Side-chain replacements in a nanobody against a bacterial putative 3-methyladenine DNA glycosylase

Target, a putative 3-methyladenine DNA glycosylase: MPVSFFSQDAVAVGRGLLGTVLVTSFGGYHTAGRIVEVEAYLGVSDPASHAYGFRYNRQNESIYGPPGSWYVYRSYGVHWCANLVTGPPGEGAAVLIRSLEPIEGLEVMRRRRGRVGDLLLCSGPGRLCQAMGITRSLDRSGMRDSPAVVKRGAPVARREVAVTRRIGITRAADAPLRFALRKSVHLSRPLREGKCNGRTGRKTGPPVCPSRDPRGGYSRPVSPSRELPIL

Starting nanobody, numbered sequentially rather than by an antibody scheme: QVQLQESGGGLVQPGGSLRLSCAASGSNVIIGRMGWYRQAPGKQREQVATIGSGGSTYYADSVKGRFTISRDNAKNTVYLQMNSLKPEDTAVYYCNAFYWVSPNKFENSWGQGTQVTVSS

Folding the sequences together gives this model.
Amino acid sequence: MPVSFFSQDAVAVGRGLLGTVLVTSFGGYHTAGRIVEVEAYLGVSDPASHAYGFRYNRQNESIYGPPGSWYVYRSYGVHWCANLVTGPPGEGAAVLIRSLEPIEGLEVMRRRRGRVGDLLLCSGPGRLCQAMGITRSLDRSGMRDSPAVVKRGAPVARREVAVTRRIGITRAADAPLRFALRKSVHLSRPLREGKCNGRTGRKTGPPVCPSRDPRGGYSRPVSPSRELPIL
Amino acid sequence: QVQLQESGGGLVQPGGSLRLSCAASGSNVIIGRMGWYRQAPGKQREQVATIGSGGSTYYADSVKGRFTISRDNAKNTVYLQMNSLKPEDTAVYYCNAFYWVSPNKFENSWGQGTQVTVSS
Repeated sequence: MPVSFFSQDAVAVGRGLLGTVLVTSFGGYHTAGRIVEVEAYLGVSDPASHAYGFRYNRQNESIYGPPGSWYVYRSYGVHWCANLVTGPPGEGAAVLIRSLEPIEGLEVMRRRRGRVGDLLLCSGPGRLCQAMGITRSLDRSGMRDSPAVVKRGAPVARREVAVTRRIGITRAADAPLRFALRKSVHLSRPLREGKCNGRTGRKTGPPVCPSRDPRGGYSRPVSPSRELPIL
Repeated sequence: QVQLQESGGGLVQPGGSLRLSCAASGSNVIIGRMGWYRQAPGKQREQVATIGSGGSTYYADSVKGRFTISRDNAKNTVYLQMNSLKPEDTAVYYCNAFYWVSPNKFENSWGQGTQVTVSS
């Protein structure tokens, strides 16, 4: 994907990332996944963004980088979260990759993730980073000569895209900035219609999914925003 | 390295106005965000106002409605219009710029500071 694609606003980039293919080559191992779920963070004006109010520290400085660069941070010391920087340099807008459909290198992903089912390989921001080998070493990297690149995928029609609230945040919680492929079984969190993320027997009927604790989302830090996937 | 040249500080009476300027110089850099921080004696440096290369702005609550930040991207210059100045605005004001030296090298620079004093 060219730099001009990432120079768009975070909503345009977020929508355009759906159906694209994330390819990584960490440790000489090839892994690929289709992006099926993202969240847009609008930067300085977005209370859920790490860049809210132009906040700065050593851990978040990469969010202010050029479009198409990676911002990778550790969520509460547990999971890596991978973001692509969007818009003009220094605006702090970014797109979080929340889940992938595994395509290639599934045996490598299974080894990295341990003994989990294939639907749990990439169905969350921490899960996909572990499966794809994404860690701090990707932070600040661009798309050129990178161990992680985004390639074009099959076209995605607008009707295939669901738009919902972002997951696991307490500030600006109503903003419709989560974009997902409706039919994917690899989502980190079910869509509003009660669908569960890829688990057998949860495609229809009342929503009986393991949900994030509503009180947990209420008490999350204002910034930096952090998300723990449902295990 | 980006060098920052500040101007426009001084002594002013309460209710008065000042306009700070900061010109960034340096070749072969992409300047992202620019802004103003201030530090009063015995206090921590605090963000006053910041502006992105795309024009997004942020103001500290203590200066909202009184201060206006702007920039001229062609001149790599940032301005702070300070109106309705109060004694609590007395501080050294520092210009700050964040920039890229190369695709993988993120840097920031600070000016030397310019004194703003608000007293009768």

All structures and binding effects described here were computed, and none was measured.

Round 1. The predicted interface of W100R, a CDR3 replacement, was far worse than that of the starting design, which remained the reference. Binder Trp100 had rested against target Gly65 and Pro66, whereas the arginine variant could not be placed reliably. This loop probably suits a broad aromatic ring better than a flexible, charged chain.

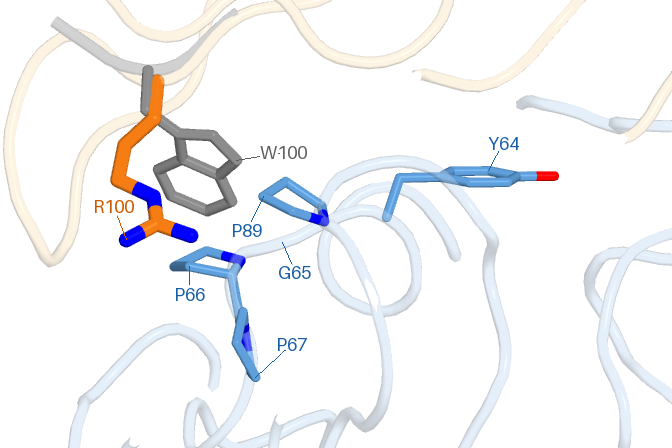
W100R overlaid on the reference pose near target Tyr64, Gly65 and Pro66, with the old side chain gray, the new one orange and target residues blue. In every panel, a dashed line is a polar contact in that particular model; the discussion ignores those that don't recur across predictions.

Round 2. S56I/Y58N/F98Y greatly diminished predicted binding and was discarded. In the binder's CDR2, Ser56 had hydrogen-bonded to target Glu91 and Tyr58 had covered target Gly53 and Phe54, while Phe98 in CDR3 had met target Tyr56. No dependable binding mode emerged for the variant. Losing the serine hydroxyl or the tyrosine ring could have been costly, but the three effects were not separable.

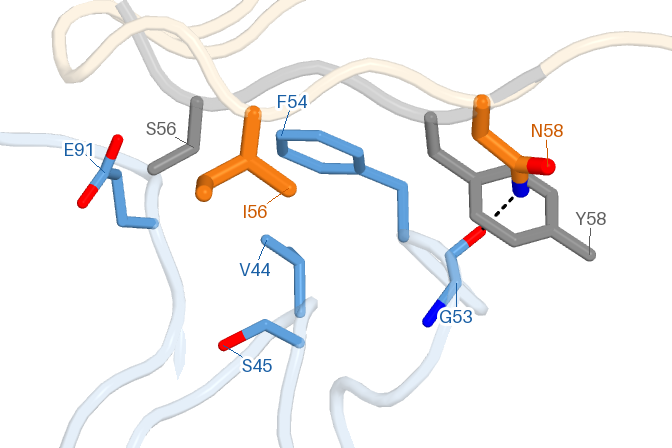
S56I and Y58N near target Gly53, Phe54 and Glu91.

Round 3. In the R33H/S53L/P103I variant, modelled binding was weaker than in the reference, which was retained. Binder His33 kept the arginine's packing against target Phe54 and Tyr64, but exchanged hydrogen bonds to both for one to the target Gly90 backbone. Binder Leu53 reached target Pro88 but lacked the serine's bond to the target Pro89 backbone, and binder Ile103 met target Pro66. The added packing may not have repaid the lost hydrogen bonds.

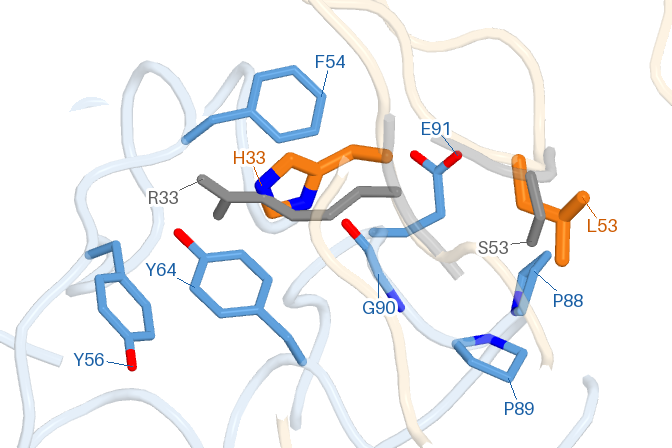
R33H and S53L near target Phe54, Tyr64, Pro88, Pro89 and Gly90.

Round 4. T50I yielded a binder predicted to grip the target more firmly, and it became the reference. Both side chains at this CDR2 position lay against target Phe54, but isoleucine presumably offered the ring a better nonpolar partner. Nearby, the backbones of binder Ser53 and Ser56 gained hydrogen bonds to target Pro89 and Glu91, respectively, and binder Phe98 gained contact with target Tyr64.

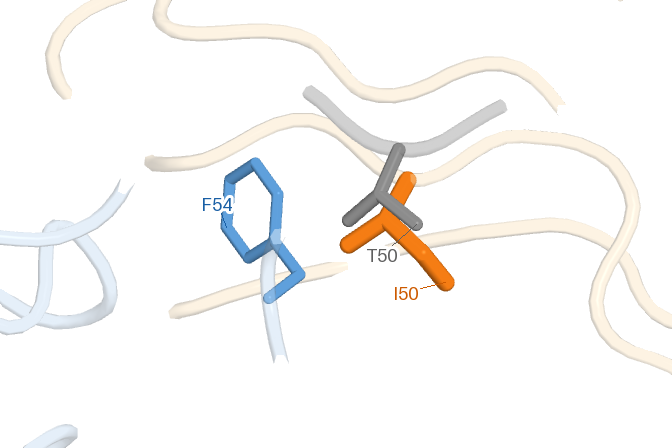
T50I beside target Phe54.

Round 5. For predicted binding, G52D was strongly detrimental, and it was dropped. Binder Gly52 in CDR2 had only grazed target Phe54, Pro89, Gly90 and Glu91, and the variant gave no trustworthy complex. A side chain here probably crowds the loop, and a carboxylate could also repel target Glu91.

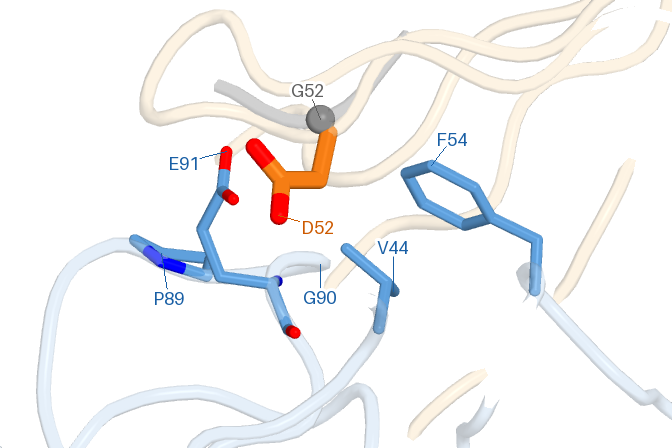
G52D overlaid on the reference pose near target Phe54, Pro89, Gly90 and Glu91.

Round 6. The computed interface of G32S, in CDR1, was better than that of the reference, and the replacement was carried forward. Binder Ser32 only brushed target Tyr64, Pro89 and Gly90, so its own contacts did not explain the gain. Elsewhere, binder Gln47 and Asn104 formed hydrogen bonds to target Gly53 and Arg140, respectively, and binder Phe106 met target Tyr56. Some contacts with target Pro89 and Tyr64 were lost.

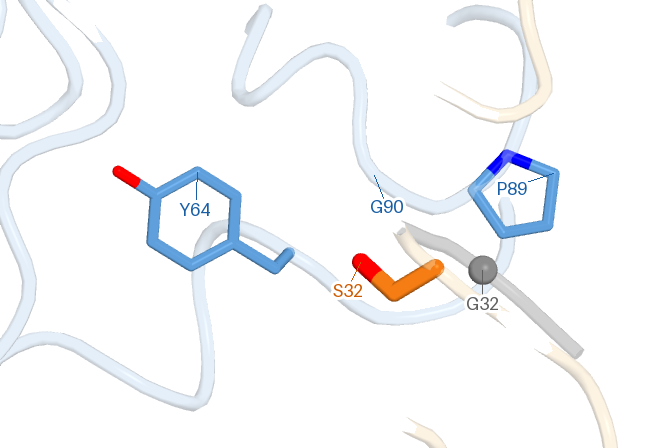
G32S near target Tyr64, Pro89 and Gly90.

Round 7. T57I, in CDR2, diminished predicted binding and was not kept. Threonine and isoleucine alike made only marginal contact with target Phe54, suggesting an indirect effect. Packing was gained at target Pro66 and Pro89, but binder Asn104 lost its bond to target Arg140 and binder Phe106 left target Tyr56.

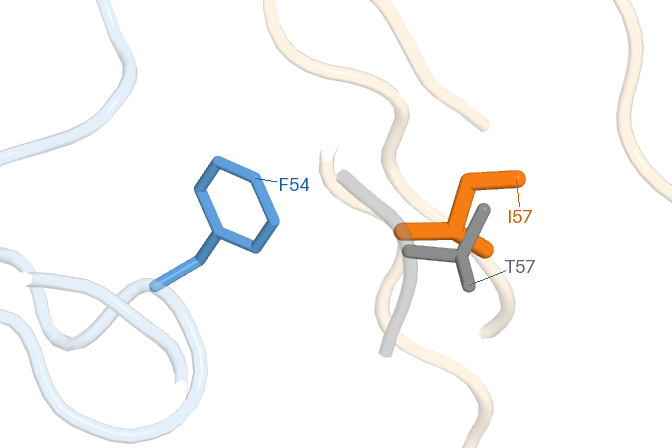
T57I near target Phe54.

Round 8. In the G54A variant, binding was expected to be weaker, and the reference stood. Binder Ala54 kept its backbone hydrogen bond to target Glu91 and added packing against that residue and target Pro88. However, neighbouring binder Gly55 lost its own bond to the glutamate. The methyl group may have distorted the CDR2 turn that points backbone amides at the carboxylate.

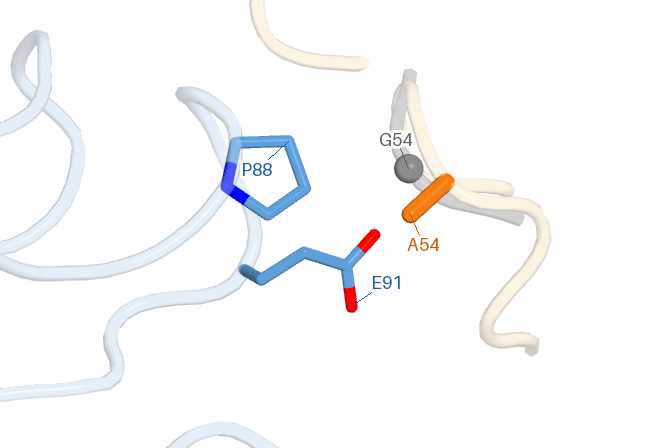
G54A beside target Pro88 and Glu91.

Round 9. W100G/N104D yielded a binder predicted to hold the target far less firmly, and it was set aside. In the reference, binder Trp100 lay against target Tyr64 and Gly65 and hydrogen-bonded to the former's backbone, while the backbone of binder Asn104 bonded to target Arg140. The variant's placement was uncertain. Loss of the indole was a plausible cause, in line with round 1, although the aspartate may have contributed.

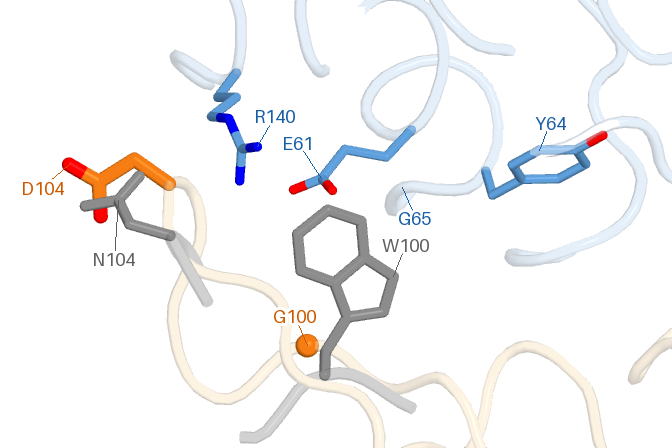
W100G and N104D near target Glu61, Tyr64, Gly65 and Arg140.

Round 10. For modelled binding, G52S/F98L was highly detrimental, and neither replacement was retained. Binder Ser52 contacted target Phe54 and Gly90 and hydrogen-bonded to target Glu91, while binder Leu98 touched target Tyr56 and Tyr64. Yet binder Gly55 lost its bond to target Glu91, and binder Asn104 and Phe106 disengaged from target Arg140 and Tyr56, respectively. As in round 5, a side chain at position 52 may have disturbed CDR2, but the leucine's share was unknown.

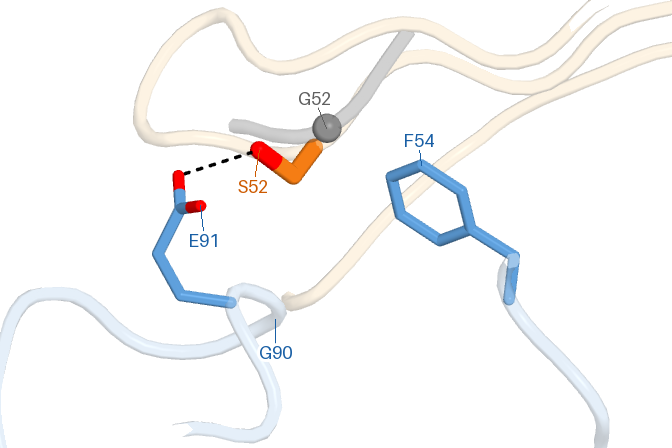
G52S beside target Phe54, Gly90 and Glu91.

Round 11. The predicted interface of S32G/R33I/T57S was better, and this variant, which undid the round 6 replacement, became the reference. Binder Ile33 gave up the arginine's hydrogen bond to the target Phe54 backbone but nestled against target Phe54, Tyr64 and Gly90, a surface likely to suit a nonpolar side chain. Binder Gly32 and Ser57 made only glancing contact. The binder also shifted, bringing its Ile30 onto target Pro89 and its Trp100 onto target Pro66 and Arg140, while contacts with target Gly53 and Tyr56 were lost. No single replacement could be credited.

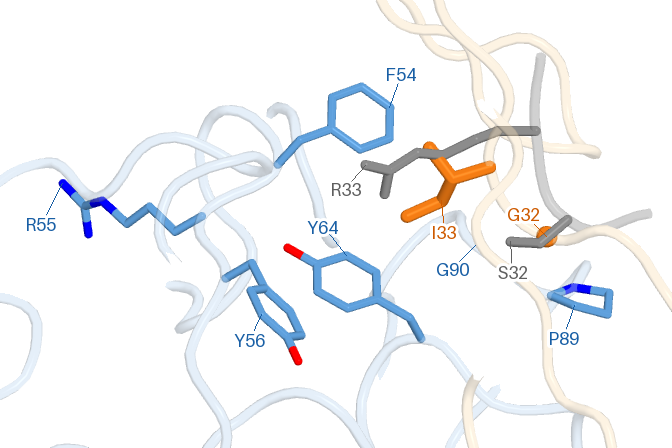
R33I and S32G near target Phe54, Tyr64, Pro89 and Gly90.

Round 12. P103S/N108K, both in CDR3, enhanced computed binding and gave the new reference. Binder Asn108 had lacked a stable partner, whereas Lys108 lay along target Leu231 and hydrogen-bonded to its backbone. Binder Ser103 had no lasting contact where proline had skimmed target Arg140. Binder Ile30 and Phe98 also gained packing with target Pro66 and Ile230, respectively. The lysine's long reach to the target's C-terminal end was the likelier cause, although it was not tested alone.

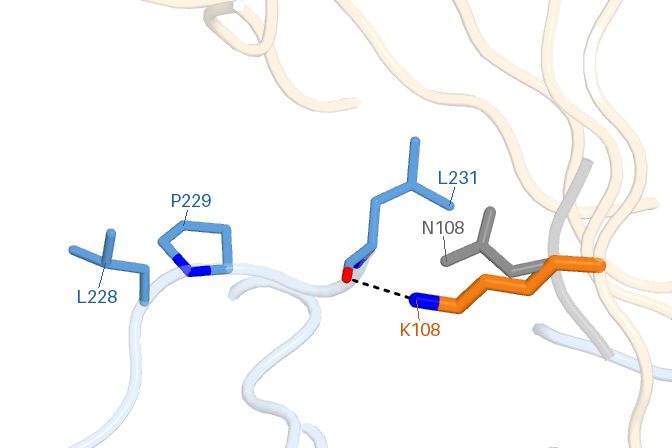
N108K near target Leu228, Pro229 and Leu231.

Round 13. In the I30Q/S53R variant, predicted binding was far weaker, and the reference was unchanged. Binder Ile30 had bridged target Pro66 and Pro89, but the polar glutamine scarcely reached the latter. Binder Arg53 kept a backbone bond to target Glu91 while losing the serine's hydrogen bonds and packing with target Pro89. Both replacements thus loosened the hold on that proline, which probably contributed to the decline.

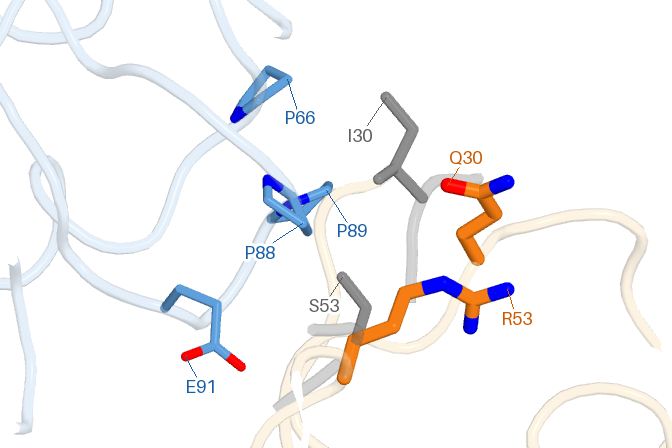
S53R and I30Q near target Pro66, Pro88, Pro89 and Glu91.

Round 14. S56K/F106K yielded a binder expected to grip much less firmly, and it was rejected. Binder Lys56 reached target Leu42 and Val44 and kept its backbone bond to target Glu91, but the serine hydroxyl's bond was gone. Binder Lys106 formed a salt bridge with target Glu61 in place of the phenylalanine's packing across target Glu61, Ser62, Tyr64 and Gly65. The new contacts apparently did not compensate for the combined losses.

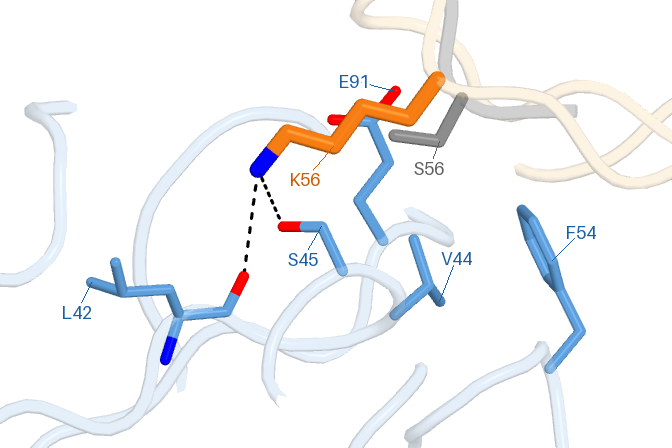
S56K near target Leu42, Val44 and Glu91.

The best design was that of round 12, carrying R33I/T50I/T57S/P103S/N108K. Its interface was modelled with confidence, and it was predicted to bind far better than the starting nanobody.

Final sequence: QVQLQESGGGLVQPGGSLRLSCAASGSNVIIGIMGWYRQAPGKQREQVAIIGSGGSSYYADSVKGRFTISRDNAKNTVYLQMNSLKPEDTAVYYCNAFYWVSSNKFEKSWGQGTQVTVSS

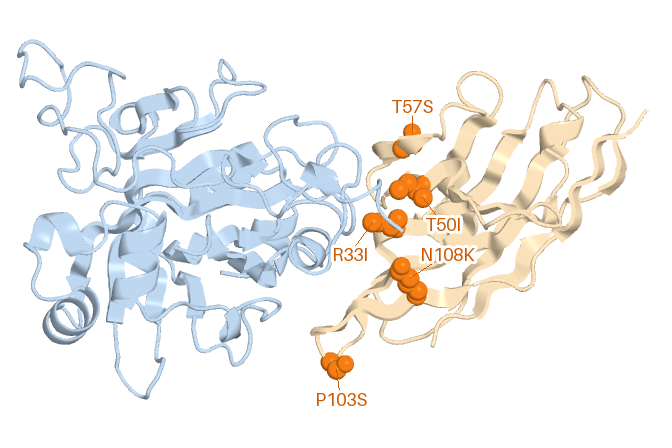
The final complex, with the target pale blue, the binder pale orange and side chains that differ from the start as orange spheres.

The predictions favored a compact CDR2 turn of binder Gly52, Ser53, Gly54, Gly55 and Ser56, offering backbone amides and hydroxyls to target Glu91 and the target Pro89 backbone. Around it they favored nonpolar or aromatic side chains: binder Ile33, Ile50 and Tyr58 against target Phe54, and binder Ile30 between target Pro66 and Pro89. In CDR3, the preferred design kept the rings of Phe98, Trp100 and Phe106 over the target stretch from Glu61 to Pro66, with the long side chain of binder Lys108 reaching target Leu231. Of the retained replacements, only T50I was tested alone. The predictions argued against adding side chains at binder positions 52 and 54, placing isoleucine at 57 or removing the tryptophan at 100. From combined replacements only, they also disfavored enlarging the serines at 53 and 56 or exchanging nonpolar packing for polar or charged groups.